Nanobody recognition of ribosomal protein L7ae

The starting design is a nanobody that lies across helices and strands of the 50S ribosomal protein L7ae from Clostridia. All structures here are computed, and every change in binding is a prediction rather than a measurement.

Target sequence: MNHNKALNLLGFAQRAGKIISGEACTAFIKQKKVFLIILAQDASDNTKNQIIPLCRQYKIPFLELGSKIDLGISIGKSPRAVIGVLEKNFADAIWKTFY

Starting nanobody: QVQLQESGGGLVAAGGSLRLSCAASGNTDDIQLVGWYRQAPGKERELVASIMVGDLIKYADSVKGRFTISRDNAKNTVYLAMASLKPEDTAVYYCAAAPWGRGITQGSPIERMNYWGQGTQVTVSS

Computed backbone of the complex, before any changes:
């Protein structure tokens, strides 16, 4: 229902330079440089098992949203399993579309 | 398991203030989201305010500017400060929580909540 709005907000955040994706997300979680993690619903079990415990440990909220293809398209890139939102205002806007 | 205990409800005159507390016990490190919901007689339970780990906060439009949600992690307690109370705020107020691993983006927030308190009555007189 609100998938399109959230994906559009990811695109706005990317254009503002407030998105990181892929392997760099683990370091940003550990450094608390990310305010919200977006996991693709079709991310592999290996990816989820790596990312979710880190989010718990460092108190970073996460949401499962869309496919890897959807997330890649939203930020103008190839498929992405993990996206990090680097600004609190964008993170607030995105999670509020669902909660 | 997580247990939630609300407190701080009561009777207050219109324009008054109350502060609700939601104390969590058990496996509280497993909680990603805490919310306050309310249910007036004959109405559906509705979101009032929620706070996600990392202090991402949402308010219902009807309470913006009057209510403030906050968290004290040392006490495992979430508060709802209610000011400028109106008779339409009269309801049973419930604390609810969702654990980590709840990233589901379908359905209502109520359907995604796993733990609920027993509720505390707030009555606002005219």
């Amino acid at each position: 229902m609100n998938h399109n709005k959230a994906l559009n907000l990811l695109g706005f955040a990317q254009r503002a330079g407030k998105i990181i994706s892929g392997e760099a997300c683990t370091a940003f979680i550990k450094q608390k440089k990310v305010f919200l993690i977006i996991l693709a619903q079709d991310a592999s079990d290996n990816t989820k098992n790596q990312i979710i415990p880190l989010c718990r440990q460092y108190k970073i909220p996460f949401l499962e949203l869309g496919s890897k293809i959807d997330l890649g398209i939203s930020i103008g890139k190839s498929p992405r399993a993990v996206i990090g939102v680097l600004e609190k205002n964008f993170a607030d806007a995105i999670w509020k579309t669902f909660y | 398991q997580v247990q939630l205990q609300e407190s701080g409800g009561g009777l207050v005159a219109a324009g008054g203030s109350l502060r609700l507390s939601c104390a969590a016990s058990g496996n509280t490190d497993d909680i990603q989201l805490v919310g306050w919901y309310r249910q007036a007689p004959g109405k559906e339970r509705e979101l009032v305010a929620s706070i996600m780990v990392g202090d991402l906060i949402k308010y219902a439009d009807s309470v913006k500017g009057r209510f403030t949600i906050s968290r004290d992690n040392a006490k495992n307690t979430v508060y709802l400060a209610m000011a400028s109370l109106k008779p339409e705020d009269t309801a049973v107020y419930y604390c609810a929580a969702a654990p980590w691993g709840r990233g589901i983006t379908q359905g209502s927030p109520i359907e995604r909540m796993n733990y609920w308190g027993q509720g505390t009555q707030v009555t606002v007189s005219s």

Residues are numbered sequentially along each chain, without an antibody scheme. The binder's L33, M52, L56 and K58 gather around target W95. In CDR1, D30 forms a salt bridge with target R56, and Q32 hydrogen-bonds to the backbone of target F62. In CDR3, W100 rests against target C55, R56 and I60 to F62, while I104, T105, P109 and R112 meet the target's C-terminal F98 and Y99. This design is the first lead.

1. I104G, in CDR3, leaves predicted binding essentially unchanged, and the starting design remains the current lead. Isoleucine and glycine both hydrogen-bond to target Y99 through their backbone, so the side chain appears dispensable in this arrangement.

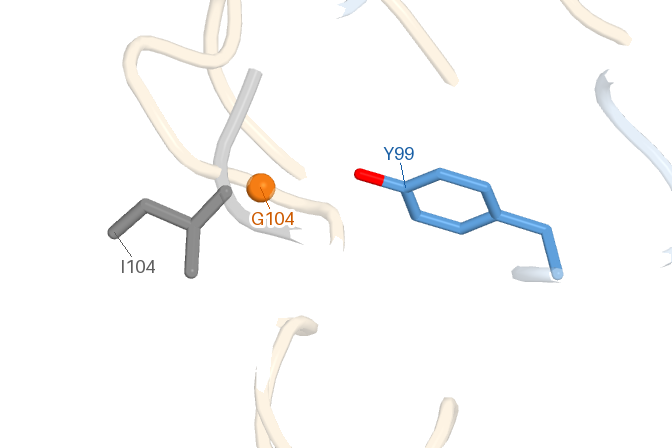
I104G beside target Y99, with the old side chain gray, the new one orange and target residues blue, as in all close-ups. In every panel, a dashed line is a polar contact in that particular model; the text counts only contacts that most of the models share.

2. L56D, in CDR2, ranks far worse and is dropped. Leucine lies against target P61, K88, A91 and W95, whereas the aspartate mutant cannot be placed reliably. A carboxylate is probably costly to bury on this largely nonpolar patch.

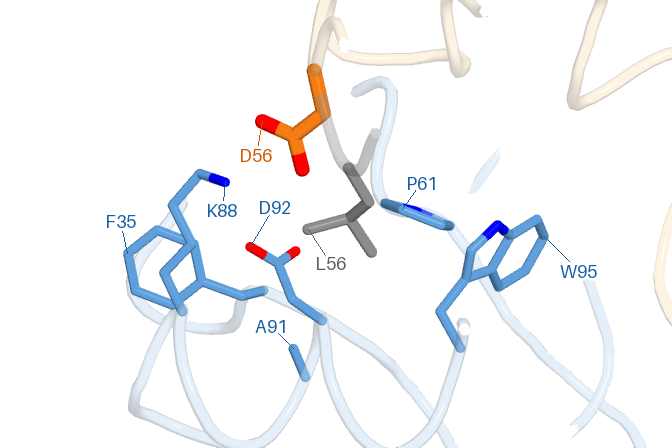
L56D with target P61, K88, A91 and W95.

3. With Q106M, in CDR3, predicted affinity is higher, and this mutant becomes the current lead. Glutamine only grazes target H3, but methionine settles against target N2, T97 and F98, plausibly because a flexible, nonpolar chain can fill the space between the target's two ends. Several hydrogen bonds are exchanged too: binder I104 gives up target Y99 and pairs backbone to backbone with target E64.

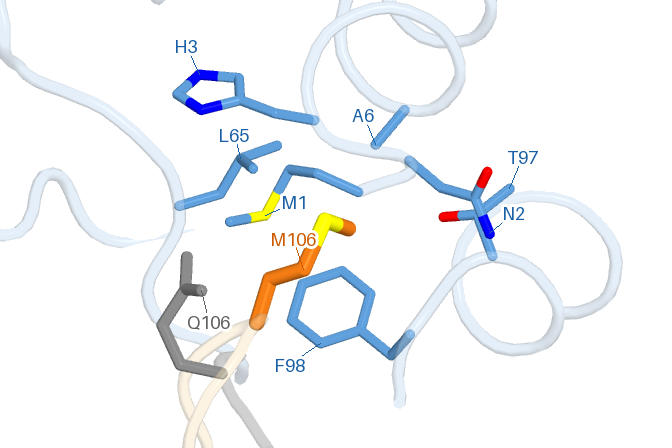
Q106M among target N2, H3, T97 and F98.

4. L56I is expected to reduce affinity sharply and is not kept. The lead's leucine touches target P61, K88, A91, D92 and W95, with a backbone hydrogen bond to W95. Isoleucine yields no dependable model of the complex. The isomers are similarly hydrophobic, so branching next to the backbone may fit poorly in this version of the binder.

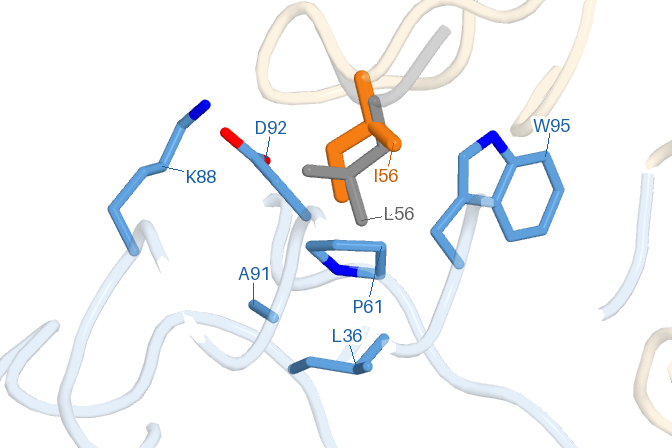
L56I with target P61, K88, A91, D92 and W95.

5. For L56Y, predicted binding is greatly reduced, and leucine stays. Again the mutant's placement is uncertain, so its contacts cannot be read. A rigid aromatic ring may be too large for the space beside target A91 and W95.

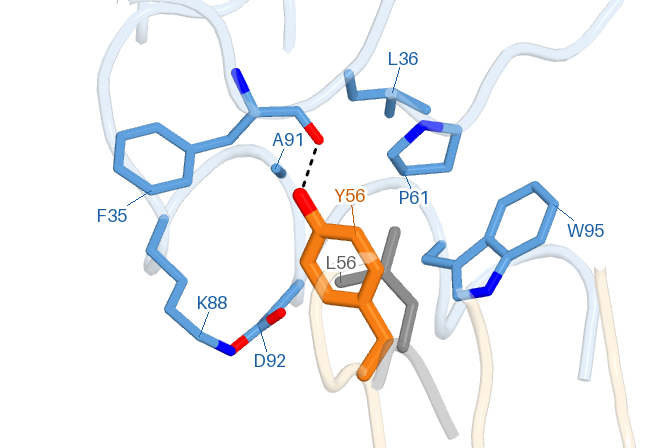
L56Y near target F35, L36, A91 and W95.

6. I104E ranks far worse than the current lead and is discarded. Isoleucine now touches target L63 while its backbone pairs with target E64. Glutamate loses both interactions and hydrogen-bonds to target Q41 instead. Its negative charge may be unwelcome near E64, and the new bond seems a poor replacement for pairing with the strand.

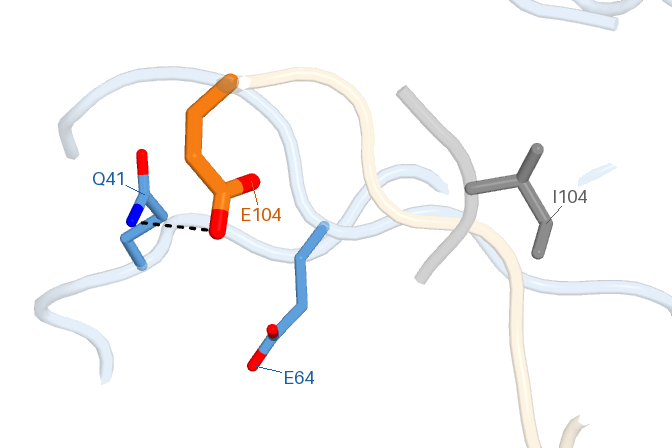
I104E with target Q41 and E64, the old binder laid onto the new pose.

7. Predicted affinity is lower with G54Q, in CDR2, so glycine is retained. Glycine only brushes target K88. Glutamine reaches target P61 and hydrogen-bonds to the backbone of target K59, and binder D29 gains a bond to K59 too. These added contacts do not explain the loss; perhaps the loop needs glycine's backbone freedom.

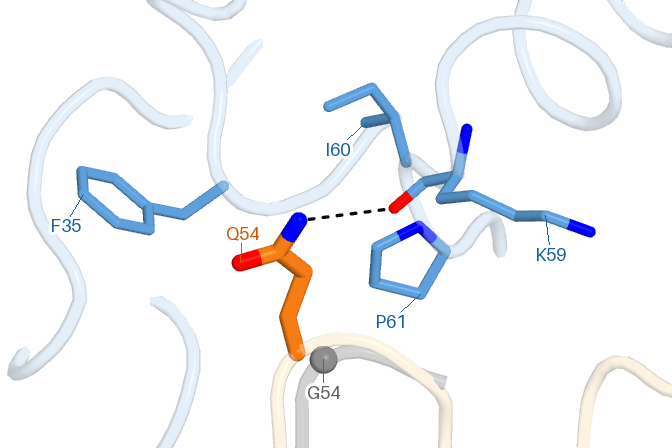
G54Q beside target K59, I60 and P61.

8. M52L, in CDR2, is expected to enhance affinity and is carried forward. Methionine touches target P61, L63 and W95, while leucine keeps only P61 and W95, and binder L56 loses its contact with P61. The gain is not evident from the contacts, though the less flexible leucine may pay a smaller penalty for being held in place.

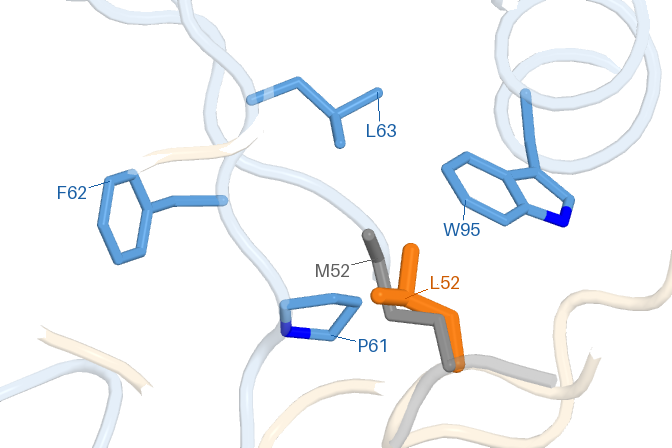
M52L with target P61, L63 and W95.

9. Together, L33V in CDR1 and I104V in CDR3 rank worse, and neither is kept. Binder position 33 still touches target W95. V104 preserves the contact with target L63 and the backbone pairing with E64, and also reaches W95. The shorter side chains may fit less snugly, but the contacts show no clear cause, and neither mutation can be singled out.

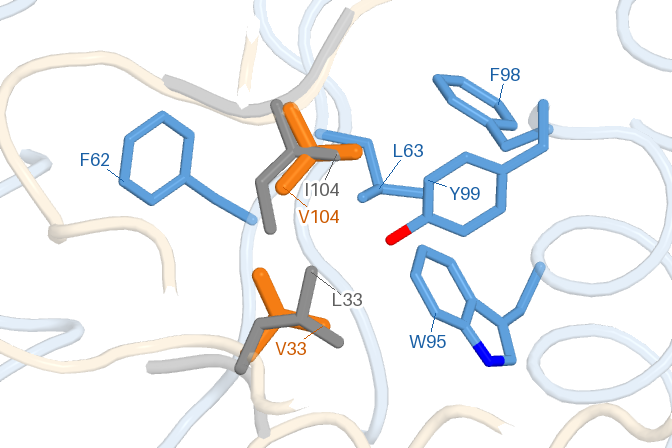
I104V and L33V with target L63, W95, F98 and Y99.

10. With D29E in CDR1 and L56A in CDR2, predicted affinity is much lower, and the lead stands. Binder D29 has a salt bridge to target K59 and a backbone hydrogen bond to target R56, whereas glutamate hardly reaches R56. Alanine gives up leucine's hold on target A91 and W95 and only skims K88 and D92. The nanobody repositions, losing the backbone pairing with target E64. Either mutation, or both, could be responsible.

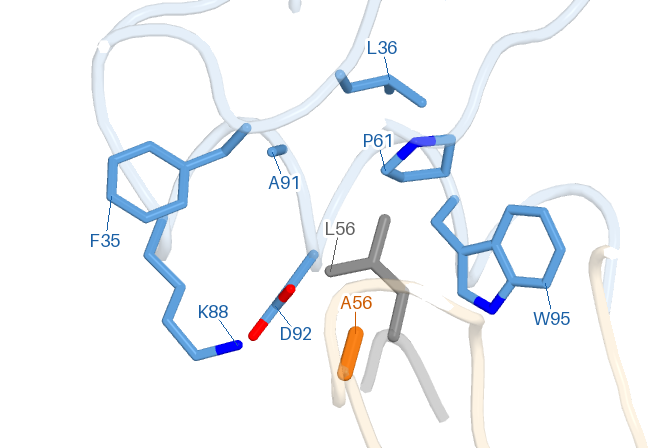
L56A with target K88, A91, D92 and W95.

11. Q32K, in CDR1, greatly reduces predicted binding and is set aside. Glutamine rests against target F62 and hydrogen-bonds to its backbone; with lysine, no reliable arrangement emerges. An amide can both donate and accept hydrogen bonds, which suits a strand edge. Lysine only donates, and may be repelled by target R56 and K59.

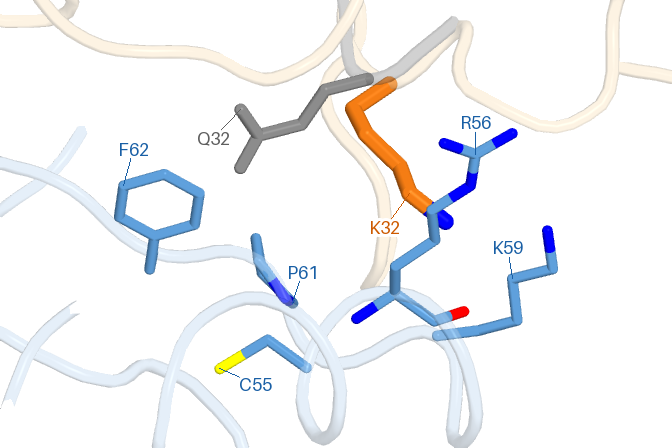
Q32K near target R56, K59 and F62, the mutant laid onto the earlier design's pose.

12. L56I combined with W100Y, in CDR3, ranks about level with the current lead, which is retained. Isoleucine touches only target D92 and W95. Tyrosine keeps tryptophan's contacts with target C55, R56 and F62 and adds hydrogen bonds to the backbones of C55 and I60. Since L56I alone fares so badly, tyrosine may be compensating, although the lead has also acquired M52L since then.

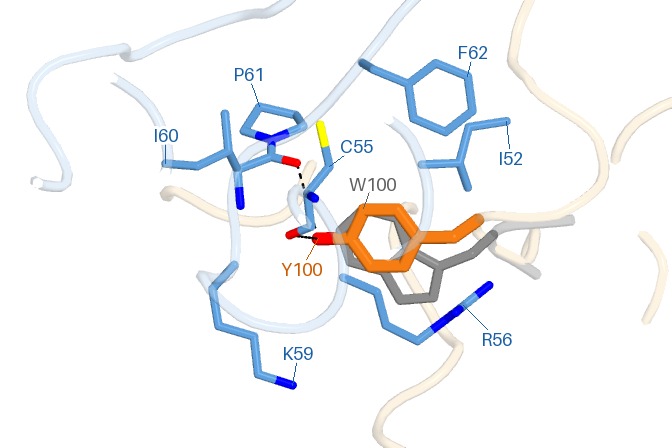
W100Y with target C55, R56, I60 and F62.

13. Predicted binding is about the same with T105V, in CDR3, and it is not adopted. Threonine and the similarly shaped valine both lean on target E64, and binder M106 gains contact with target H3. The hydroxyl seems to contribute little in this lead.

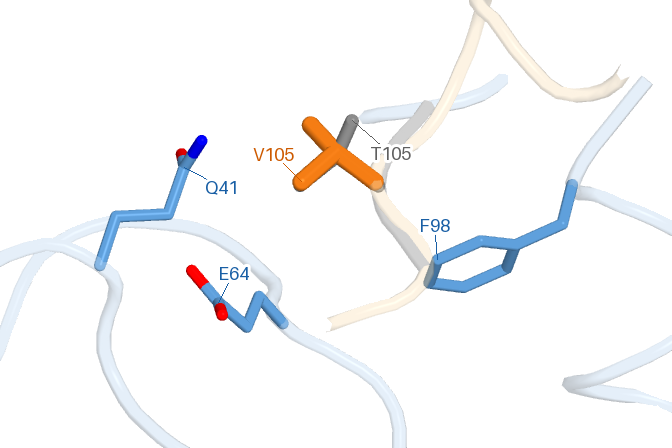
T105V with target Q41, E64 and F98.

14. L56S is expected to reduce affinity, so the lead is unaltered. Serine hydrogen-bonds to target K88 and D92 and still touches W95, but loses A91. The binder moves, and its Q32 and L47 no longer rest against target F62 and Y99, respectively. Polar bonds apparently do not make up for leucine's nonpolar bulk.

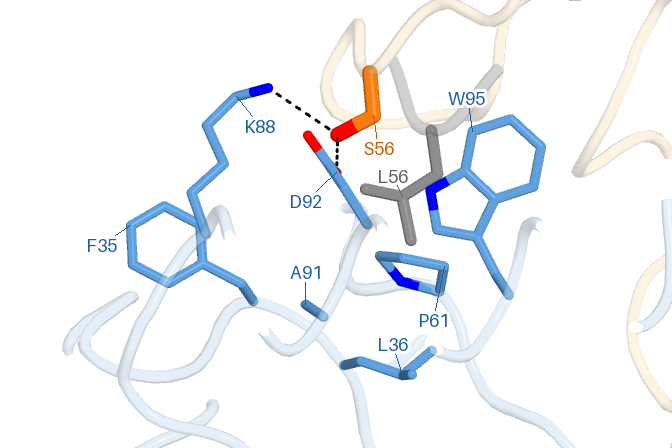
L56S with target K88, A91, D92 and W95.

15. With K58A in CDR2 and W100Y in CDR3, predicted binding is greatly improved, and the pair enters the current lead. Binder K58 lies along target K96 and Y99 and hydrogen-bonds to the K96 backbone; alanine scarcely reaches either. The binder's framework closes on target Y99, with L47 forming a backbone hydrogen bond and A60 making contact. Tyrosine again bonds to the backbones of target C55 and I60. Removing a positive charge beside target K96 and adding these bonds may both help, but neither mutation is tested alone.

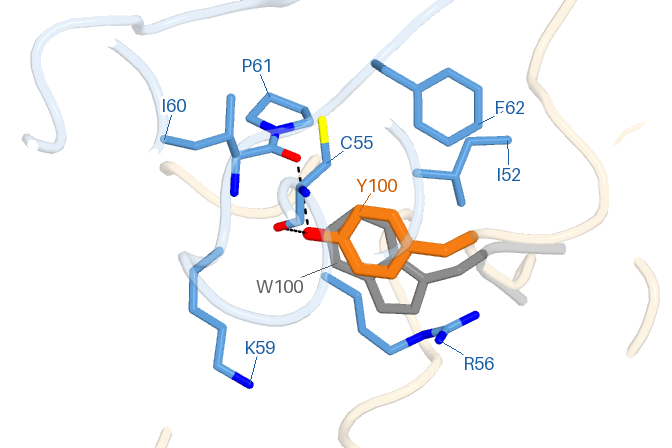
W100Y among target C55, R56, I60 and F62.

16. A58L makes no clear difference to predicted affinity, and alanine remains. Leucine makes fuller contact with target W95, K96 and Y99, but binder L47 loses its hydrogen bond to Y99 and binder R112 its packing against F98. Gains and losses may cancel.

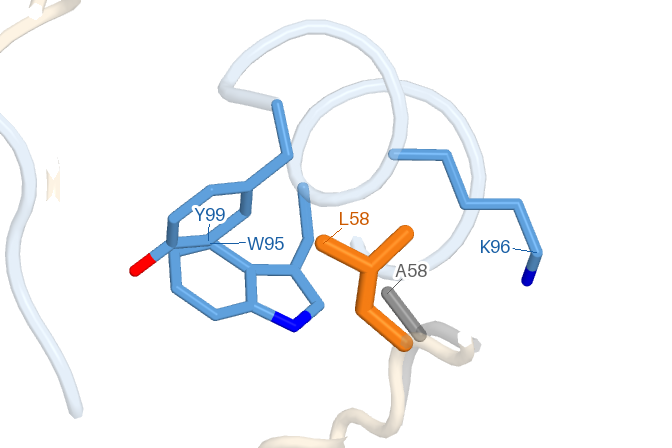
A58L beside target W95, K96 and Y99.

17. G54D with T105Y ranks far worse and is rejected. Aspartate finds no lasting partner on the target, and tyrosine trades threonine's contact with target E64 for a glancing one with Q41. The binder also loses the L47 and A60 contacts with target Y99 and the bond from Y100 to target C55. Losing glycine or adding bulk at position 105 could each disturb the fit; the two cannot be separated.

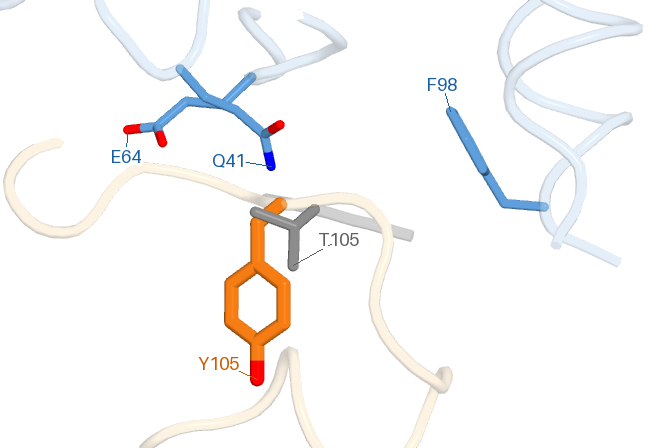
T105Y near target Q41, E64 and F98.

The best design is mutant 15, which carries M52L, K58A, W100Y and Q106M. It ranks far better than the start, and its interface is predicted with confidence.

Final nanobody: QVQLQESGGGLVAAGGSLRLSCAASGNTDDIQLVGWYRQAPGKERELVASILVGDLIAYADSVKGRFTISRDNAKNTVYLAMASLKPEDTAVYYCAAAPYGRGITMGSPIERMNYWGQGTQVTVSS

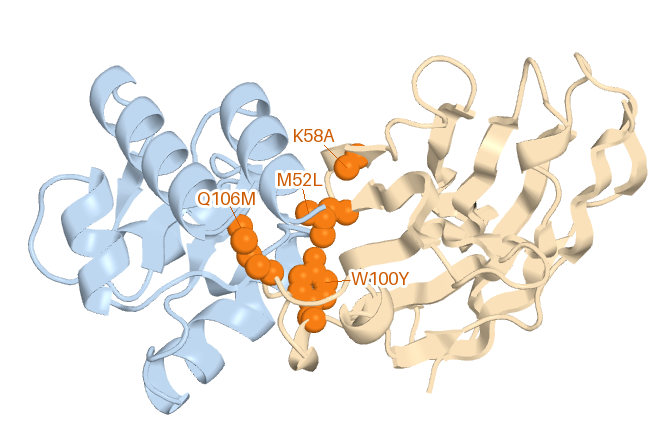
The final complex, with the target pale blue, the binder pale orange and side chains that differ from the start as orange spheres.

The predictions favor a binder that covers target W95 and its neighbors with aliphatic side chains: leucine at binder positions 33, 52 and especially 56. Methionine at 106 suits the space between target N2 and F98. Tyrosine at 100, bonded to the target's C55 and I60 backbone, is favored together with alanine at 58, where leucine does about as well. The polar anchors are binder Q32 against the target's F62 backbone, the binder's position 104 backbone against target E64, and binder D29 and D30 against target K59 and R56. Glycine is preferred at binder 54, and threonine or valine serves at 105. The predictions disfavor lysine at 32, glutamate at 104, and charged, small or aromatic replacements at 56, where even isoleucine is tolerated only alongside other changes.